# Design review of a nanobody against an ASCH domain protein

The starting design was a 123-residue nanobody with no reliably predicted position on its target, an ASCH domain-containing protein from Alphaproteobacteria. All structures and outcomes here were computed, and none was tested experimentally.

Target sequence: MPAPRDALEHFAFGDSPATADALLALVLQGKKTATCWAASQGLKGSAPNARYVVLDGAGAPRAVIESTELVQRRFDEVPADFAAEEGEGDLSRAHWAAVHEDCFTREGTFAPDMALWCERFRLVEIIGEGADQ

Starting nanobody: AVQLQASGGGFVQPGGSLRLSCAASGFTDDILFMGWFRQAPGKEREFVSAILLFLGSTYYADSVKGRFTISRDNSKNTVYLQMNSLRAEDTATYYCAAAGLFRPFGESDYDYWGQGTQVTVSS

The predicted pose of the binder on its target:
Amino acid sequence: MPAPRDALEHFAFGDSPATADALLALVLQGKKTATCWAASQGLKGSAPNARYVVLDGAGAPRAVIESTELVQRRFDEVPADFAAEEGEGDLSRAHWAAVHEDCFTREGTFAPDMALWCERFRLVEIIGEGADQ
Amino acid sequence: AVQLQASGGGFVQPGGSLRLSCAASGFTDDILFMGWFRQAPGKEREFVSAILLFLGSTYYADSVKGRFTISRDNSKNTVYLQMNSLRAEDTATYYCAAAGLFRPFGESDYDYWGQGTQVTVSS
């Protein structure tokens, strides 16, 4: 049985308020159903079948998602279907790789063979304007 | 192709106001942000403001926060920058831009650029 919304882990995508809002928008449109991060950062509280509240850039809860797959992959072995599910740009692996190489370089973690946690998820609930937490 | 046309620049005294417009055509559904940058003579182009088209969220450089307001019309074809309480340091060429990337603050993250419009603030 899923936990009540206010007991779930809360997070925002990305590394800034603007990025959090943009990636949330992709989730709300049904365009983004996957995410990844450097495995050197650990699992960050993620687990298969867990639910999370997604925050916007101002810290307000806007969605509930449920993890459906969590696997570790090398950056250079991320498949094209996963890259497309991140919902970014023209959905190509080449675009995904360019964006994520830039992101991981800023973090100081990038290598072509770096390990990533790759997570797929589904949107469970949209938290509307003025909706309960 | 995406085309952007900025207008509304001019001369104004300190403390005055101007409203810039950016008319857009040829949008694709992967465009996330529209925004404004500016470049003063001898300086790097710098971020001013952006709006996230889907949610309507707005972002501002610290130097303009509280004085400038970005908005769009309901057709989503035109973005505006209302500039109030203008100062001499706001003098610059202002550029409208559009991005499909998630970081609206860097000029390298913007794929499409309009022609500049000059804003001059002088007594």
């Amino acid at each position: 049985m899923p936990a009540p919304r206010d007991a779930l882990e809360h997070f925002a995508f990305g590394d800034s308020p603007a990025t959090a809002d943009a990636l949330l928008a992709l989730v709300l449109q049904g365009k983004k159903t996957a995410t990844c991060w450097a495995a050197s950062q650990g699992l960050k509280g993620s687990a298969p079948n867990a639910r999370y509240v997604v925050l916007d850039g101002a810290g307000a809860p806007r969605a509930v998602i449920e993890s459906t797959e969590l696997v570790q992959r090398r950056f250079d072995e991320v498949p094209a279907d996963f890259a497309a599910e991140e919902g970014e740009g023209d959905l190509s692996r080449a675009h995904w790789a360019a964006v994520h190489e830039d992101c991981f370089t800023r973090e100081g973690t990038f290598a072509p063979d770096m390990a990533l946690w790759c997570e797929r998820f589904r949107l469970v609930e949209i938290i509307g304007e003025g909706a309960d937490q | 192709a995406v085309q952007l046309q900025a207008s509304g620049g001019g001369f104004v005294q300190p403390g005055g106001s101007l409203r810039l417009s950016c008319a857009a055509s040829g949008f694709t559904d992967d465009i996330l942000f529209m925004g404004w940058f500016r470049q003063a003579p001898g300086k790097e182009r710098e971020f001013v403001s952006a709006i996230l088209l889907f949610l309507g969220s707005t972002y501002y450089a610290d130097s303009v926060k509280g004085r400038f307001t970005i908005s769009r019309d309901n057709s989503k074809n035109t973005v505006y920058l209302q500039m109030n309480s203008l100062r001499a340091e706001d003098t610059a060429t202002y550029y409208c831009a559009a991005a499909g990337l998630f970081r609206p603050f860097g000029e390298s993250d913007y794929d499409y650029w309009g022609q500049g419009t000059q804003v001059t603030v002088s007594s």

Residues are numbered sequentially along each chain, without an antibody numbering scheme.

## Round 1: Asp29 to Leu

Replacing Asp29 with Leu in CDR1 had a negative predicted effect. Neither version could be placed with confidence, so contacts offered no explanation. The starting design remained the current lead.

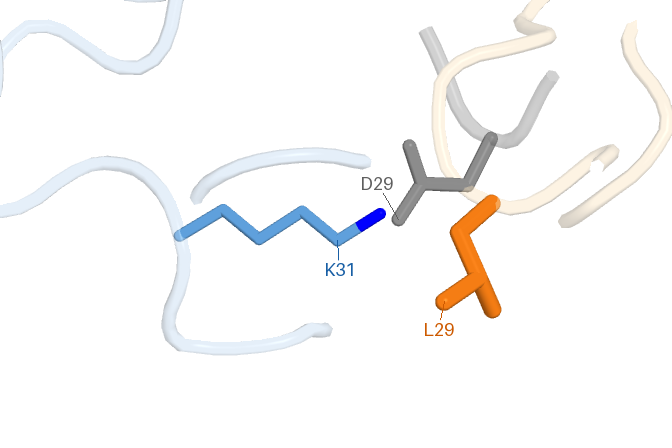
Asp29 to Leu near target Lys31, with the old side chain in gray, the new one in orange and target residues in blue. Only one of the repeated predictions is pictured each time, with dashes for its possible hydrogen bonds; the discussion ignores those that don't recur across predictions.

## Round 2: Phe102 to Ile

Phe102 to Ile, in CDR3, was expected to help greatly, and this variant became the current lead. The nanobody now took a defined position, with Ile102 resting against target Thr19, Ala22 and Leu23 on a helix and Glu88 in a loop. A compact, branched side chain probably fitted where the ring could not.

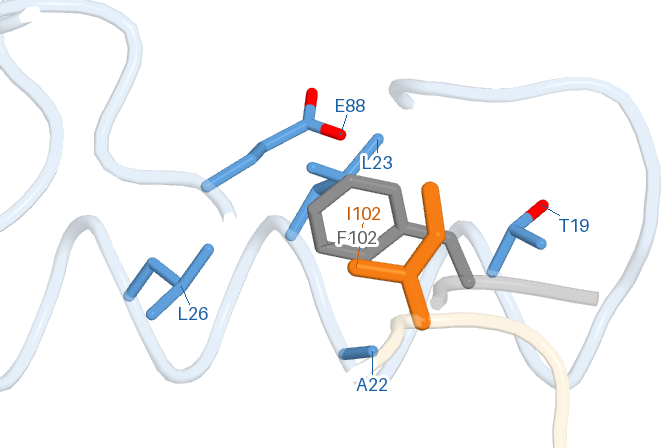
Phe102 to Ile among target Thr19, Ala22, Leu23, Leu26 and Glu88.

## Round 3: Phe54 to His and Arg103 to Glu

Together, Phe54 to His in CDR2 and Arg103 to Glu in CDR3 were expected to hurt, and both were dropped. Phe54 had covered target Ala25, Leu28 and Gln29, whereas the smaller, more polar His kept only Gln29, adding a hydrogen bond to it. Arg103 had sat near the positive target Arg106. Glu touched target Thr19 but lay near the negative Asp15, trading one like-charge pairing for another. Either replacement could have been responsible.

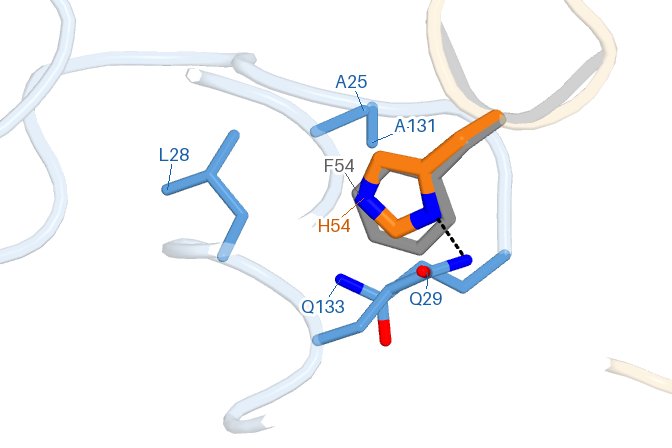
Phe54 to His beside target Ala25, Leu28 and Gln29.

## Round 4: Phe54 to Gln and Tyr59 to Leu

The predicted effect of Phe54 to Gln with Tyr59 to Leu was strongly negative. In the current lead, which was retained, both CDR2 rings lay on the target helix, with Tyr59 touching target Ala18 and hydrogen bonding to Asp21. Without them the nanobody had no dependable placement, though their shares in the loss could not be separated.

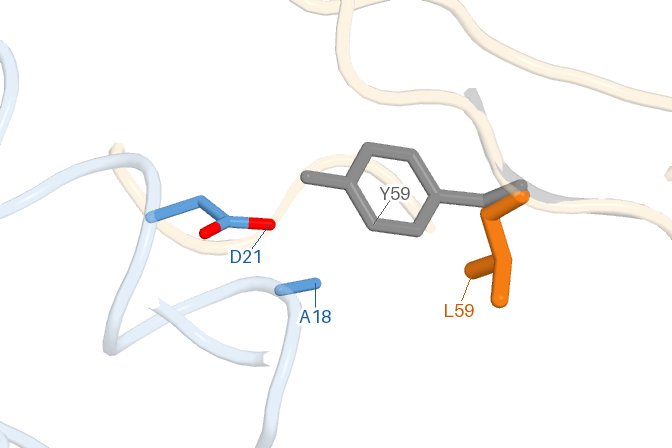
Tyr59 to Leu, overlaid on the earlier design's pose, with target Ala18 and Asp21.

## Round 5: Tyr59 to Pro

On its own, Tyr59 to Pro was expected to hurt badly, so Tyr stayed. The complex again became uncertain. Proline could not supply the hydrogen bond to target Asp21 or an aromatic face for Ala18, and it may also have distorted the nanobody's backbone.

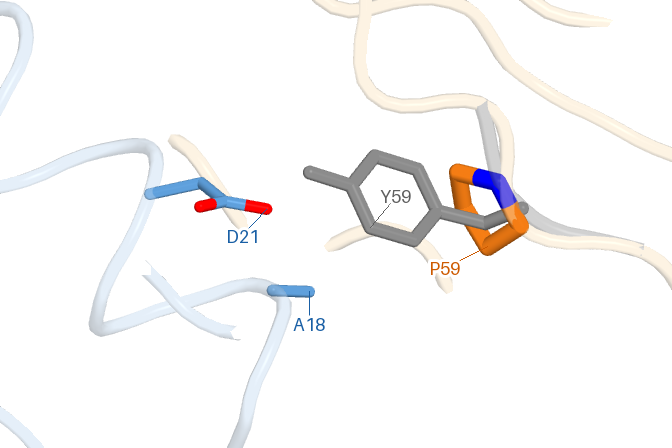
Tyr59 to Pro, superimposed on the earlier design's pose, near target Ala18 and Asp21.

## Round 6: Arg103 to Tyr

For Arg103 to Tyr the predicted effect was positive, and the replacement joined the current lead. Tyr removed the positive charge beside target Arg106 and leaned on target Thr19. With target Asp15 also nearby, a neutral ring plausibly suited a spot where either charge could meet repulsion.

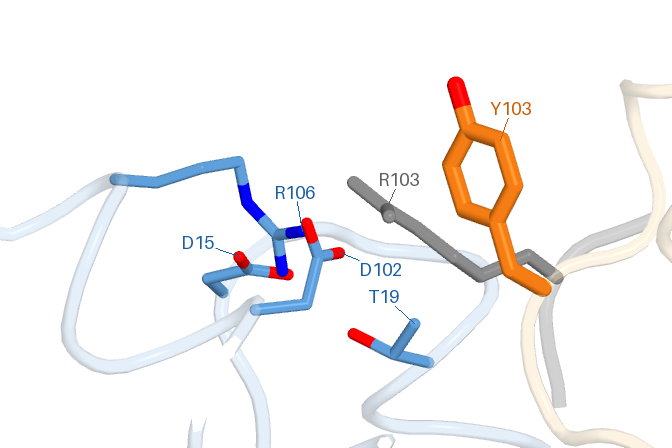
Arg103 to Tyr with target Asp15, Thr19 and Arg106.

## Round 7: Asp30 to Arg and Leu55 to Gln

Combining Asp30 to Arg in CDR1 with Leu55 to Gln in CDR2 had a large negative predicted effect, and neither was kept. Asp30 had only grazed target Lys31, and Arg brought a like charge close to it. Leu55 had lain against target Asp21, Leu24 and Ala25, while Gln reached only Ala25. Repulsion, lost packing or both apparently outweighed two gains: a hydrogen bond from Arg30 to the backbone of target Gly87, and a salt bridge from nanobody Asp29 to target Lys31.

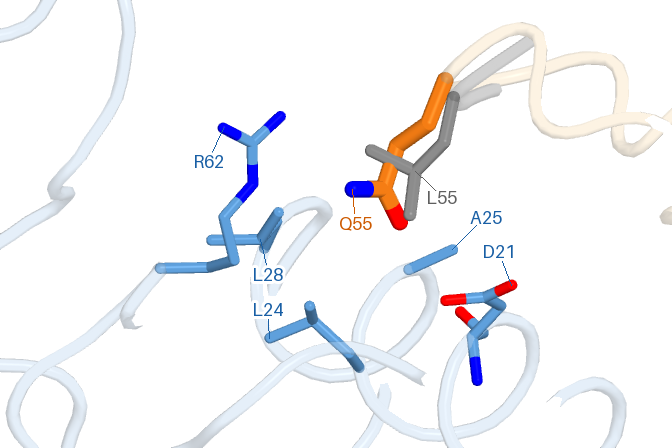
Leu55 to Gln near target Asp21, Leu24 and Ala25.

## Round 8: Phe33 to Ile and Ile102 to Leu

Phe33 to Ile in CDR1, paired with Ile102 to Leu, was expected to hurt severely, and the current lead stood. Both original residues had touched target Ala22, and the variant could not be positioned reliably. Since both replacements were hydrophobic, shape seemed to matter at one or both sites.

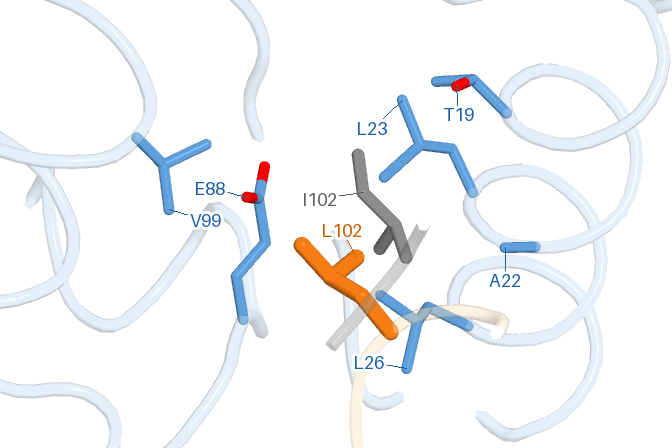
Ile102 to Leu with target Thr19, Ala22, Leu23 and Glu88.

## Round 9: Gly100 to Ile and Leu101 to Gly

The CDR3 pair Gly100 to Ile and Leu101 to Gly was expected to help and was carried forward. Previously both residues had skimmed target Gly89, and Leu101 had also brushed His95. Now Ile100 settled against target Gly89, Gly101 made no consistent contact, and nanobody Leu52 gained a contact with target Ala25. Moving the bulk one position along may have seated the loop better, but neither replacement was tested alone.

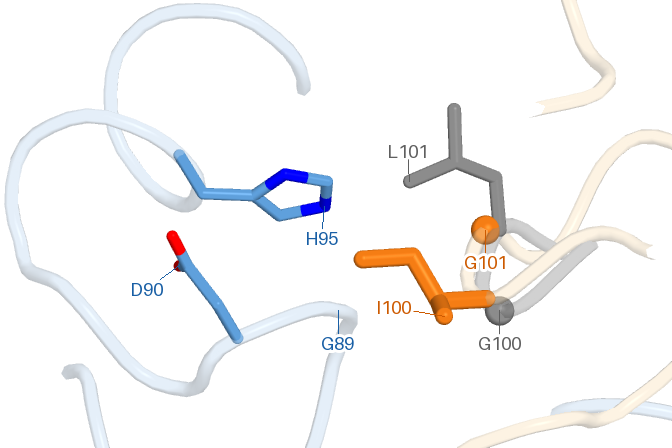
Gly100 to Ile and Leu101 to Gly beside target Gly89, Asp90 and His95.

## Round 10: Phe54 to Ile

A negative predicted effect followed from Phe54 to Ile, so Phe stayed. Ile held on to target Ala25 and Gln29 but missed Leu28 and Ala131, and nanobody Leu52 lost its contact with Ala25. Hydrophobicity without the ring's reach appeared insufficient.

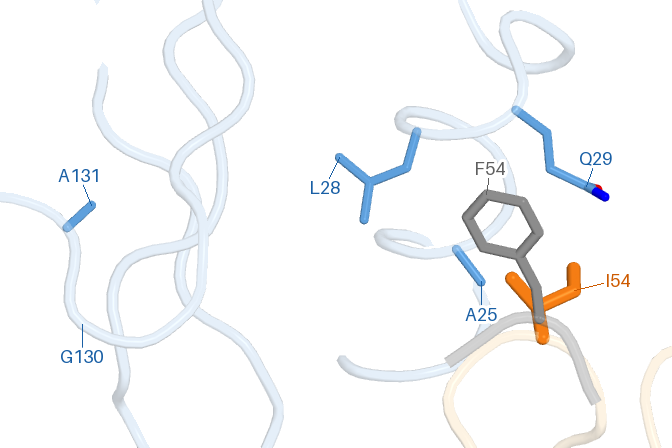
Phe54 to Ile among target Ala25, Leu28, Gln29 and Ala131.

## Round 11: Tyr103 to Phe

Tyr103 to Phe was predicted to be about neutral, and the current lead kept Tyr. Phe preserved the contact with target Thr19, gave up a hydrogen bond that Tyr now made to Arg106, and picked up Val99. Either the hydroxyl mattered little or the added packing made up for it.

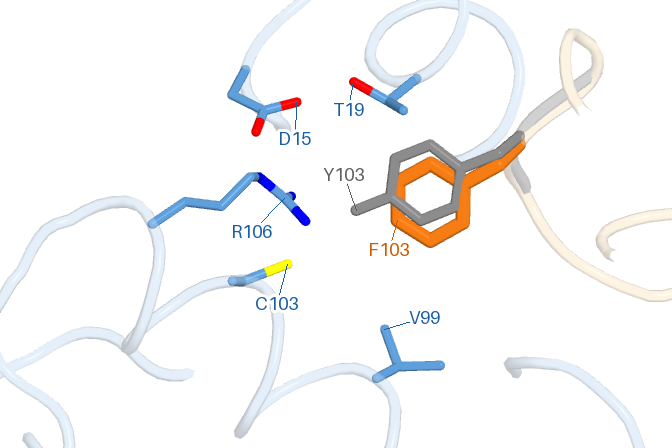
Tyr103 to Phe with target Thr19, Val99 and Arg106.

## Round 12: Phe54 to Ala and Pro104 to Ser

Phe54 to Ala with Pro104 to Ser in CDR3 was expected to hurt greatly, and the pair was discarded. Ala54 made only faint contact with target Ala25 and Gln29, and Ser104 scarcely reached target Ala18, where Pro had rested. Nanobody Asp29 also lost its backbone hydrogen bond to target Lys31. Thinner packing at either end of the helix was a likely cause.

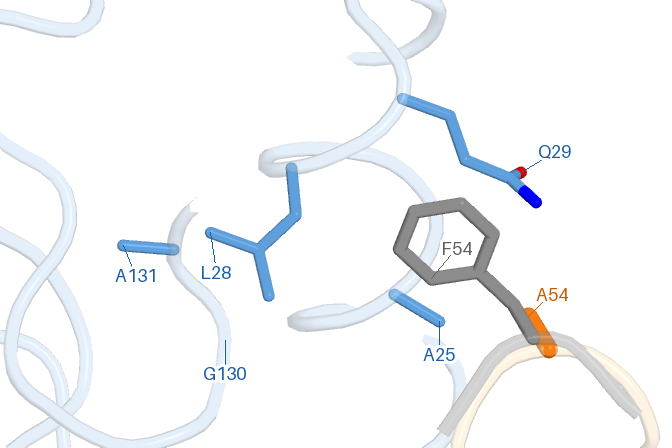
Phe54 to Ala near target Ala25, Leu28, Gln29 and Ala131.

## Round 13: Leu55 to Lys

The predicted effect of Leu55 to Lys was negative, leaving the current lead unchanged. Lys formed a salt bridge with target Glu129 but gave up the packing against Leu24 and Ala25, and nanobody Leu52 also came away from Ala25. The charge pair seemingly did not repay the lost nonpolar contact.

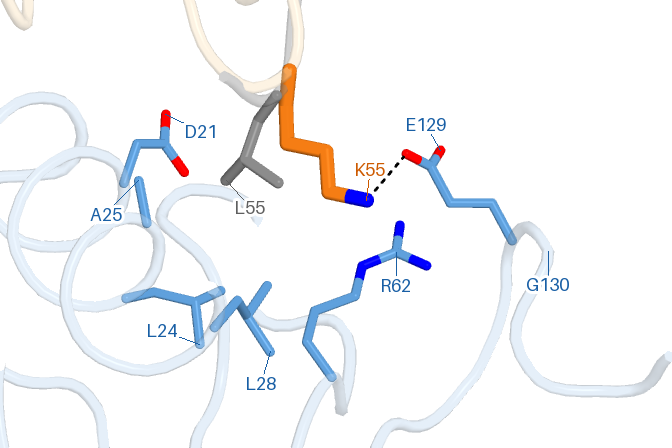
Leu55 to Lys with target Leu24, Ala25 and Glu129.

## Round 14: Phe54 to Tyr

Little change was expected from Phe54 to Tyr, and Phe was retained. Tyr still covered target Ala25, Leu28 and Gln29, though not Ala131. This suggested that Ala131 was dispensable and that a ring reaching Leu28 mattered more, since His, Ile and Ala had all missed that residue.

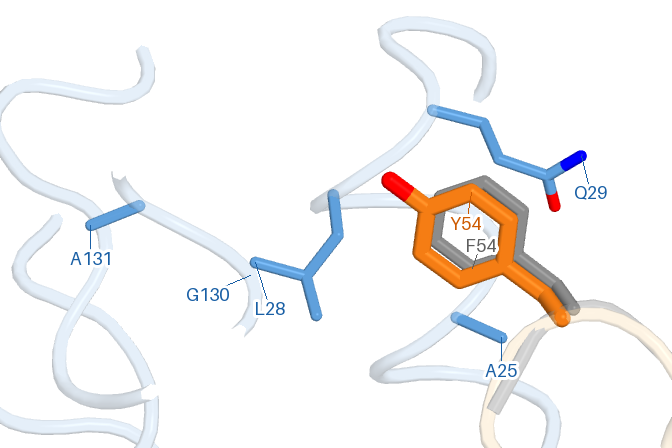
Phe54 to Tyr beside target Ala25, Leu28, Gln29 and Ala131.

## Round 15: Ser57 to Ile and Pro104 to Glu

For Ser57 to Ile in CDR2 with Pro104 to Glu, the predicted effect was strongly negative, and neither was adopted. Ile57 firmed up a marginal contact with target Asp21, and nanobody Asp30 and Arg72 gained salt bridges to target Lys31 and Asp132, respectively. However, Glu104 lost target Ala18 without finding a steady partner, and nanobody Tyr103 lost its hydrogen bond to target Arg106. The CDR3 losses may have dominated, although the replacements were not separated.

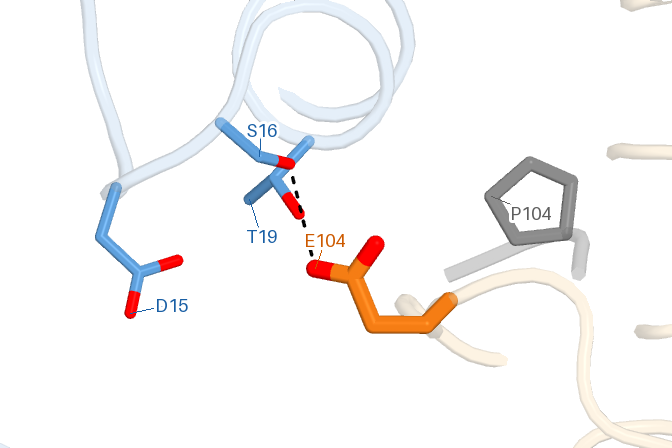
Pro104 to Glu, with the earlier nanobody overlaid on the new pose, near target Asp15, Ser16 and Thr19.

## The resulting design

The best design was the variant from round 9, which ranked far above the start and had a confidently predicted interface. It carried Gly100 to Ile, Leu101 to Gly, Phe102 to Ile and Arg103 to Tyr.

Final nanobody: AVQLQASGGGFVQPGGSLRLSCAASGFTDDILFMGWFRQAPGKEREFVSAILLFLGSTYYADSVKGRFTISRDNSKNTVYLQMNSLRAEDTATYYCAAAIGIYPFGESDYDYWGQGTQVTVSS

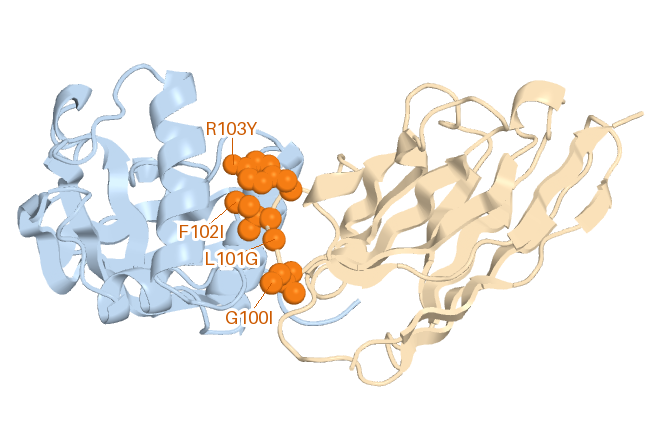
The whole final complex, with the target in pale blue, the nanobody in pale orange and side chains that differ from the start as orange spheres.

## What this target wants from a binder

The predictions favored close, largely nonpolar packing along the target helix from Ala18 to Gln29. On the nanobody, single replacements supported a branched Ile at 102, Phe or Tyr at both 54 and 103, and Leu at 55. Tyr59, hydrogen bonded to target Asp21, was also preferred, although only Pro was tried there alone. Support for Phe33, Pro104 and Ile100 with Gly101 came only from paired replacements.

The predictions disfavored Phe at 102, smaller side chains at 54, polar ones at 55, Pro at 59 and probably either charge at 103. New salt bridges did not rescue any variant that gave up packing on the helix.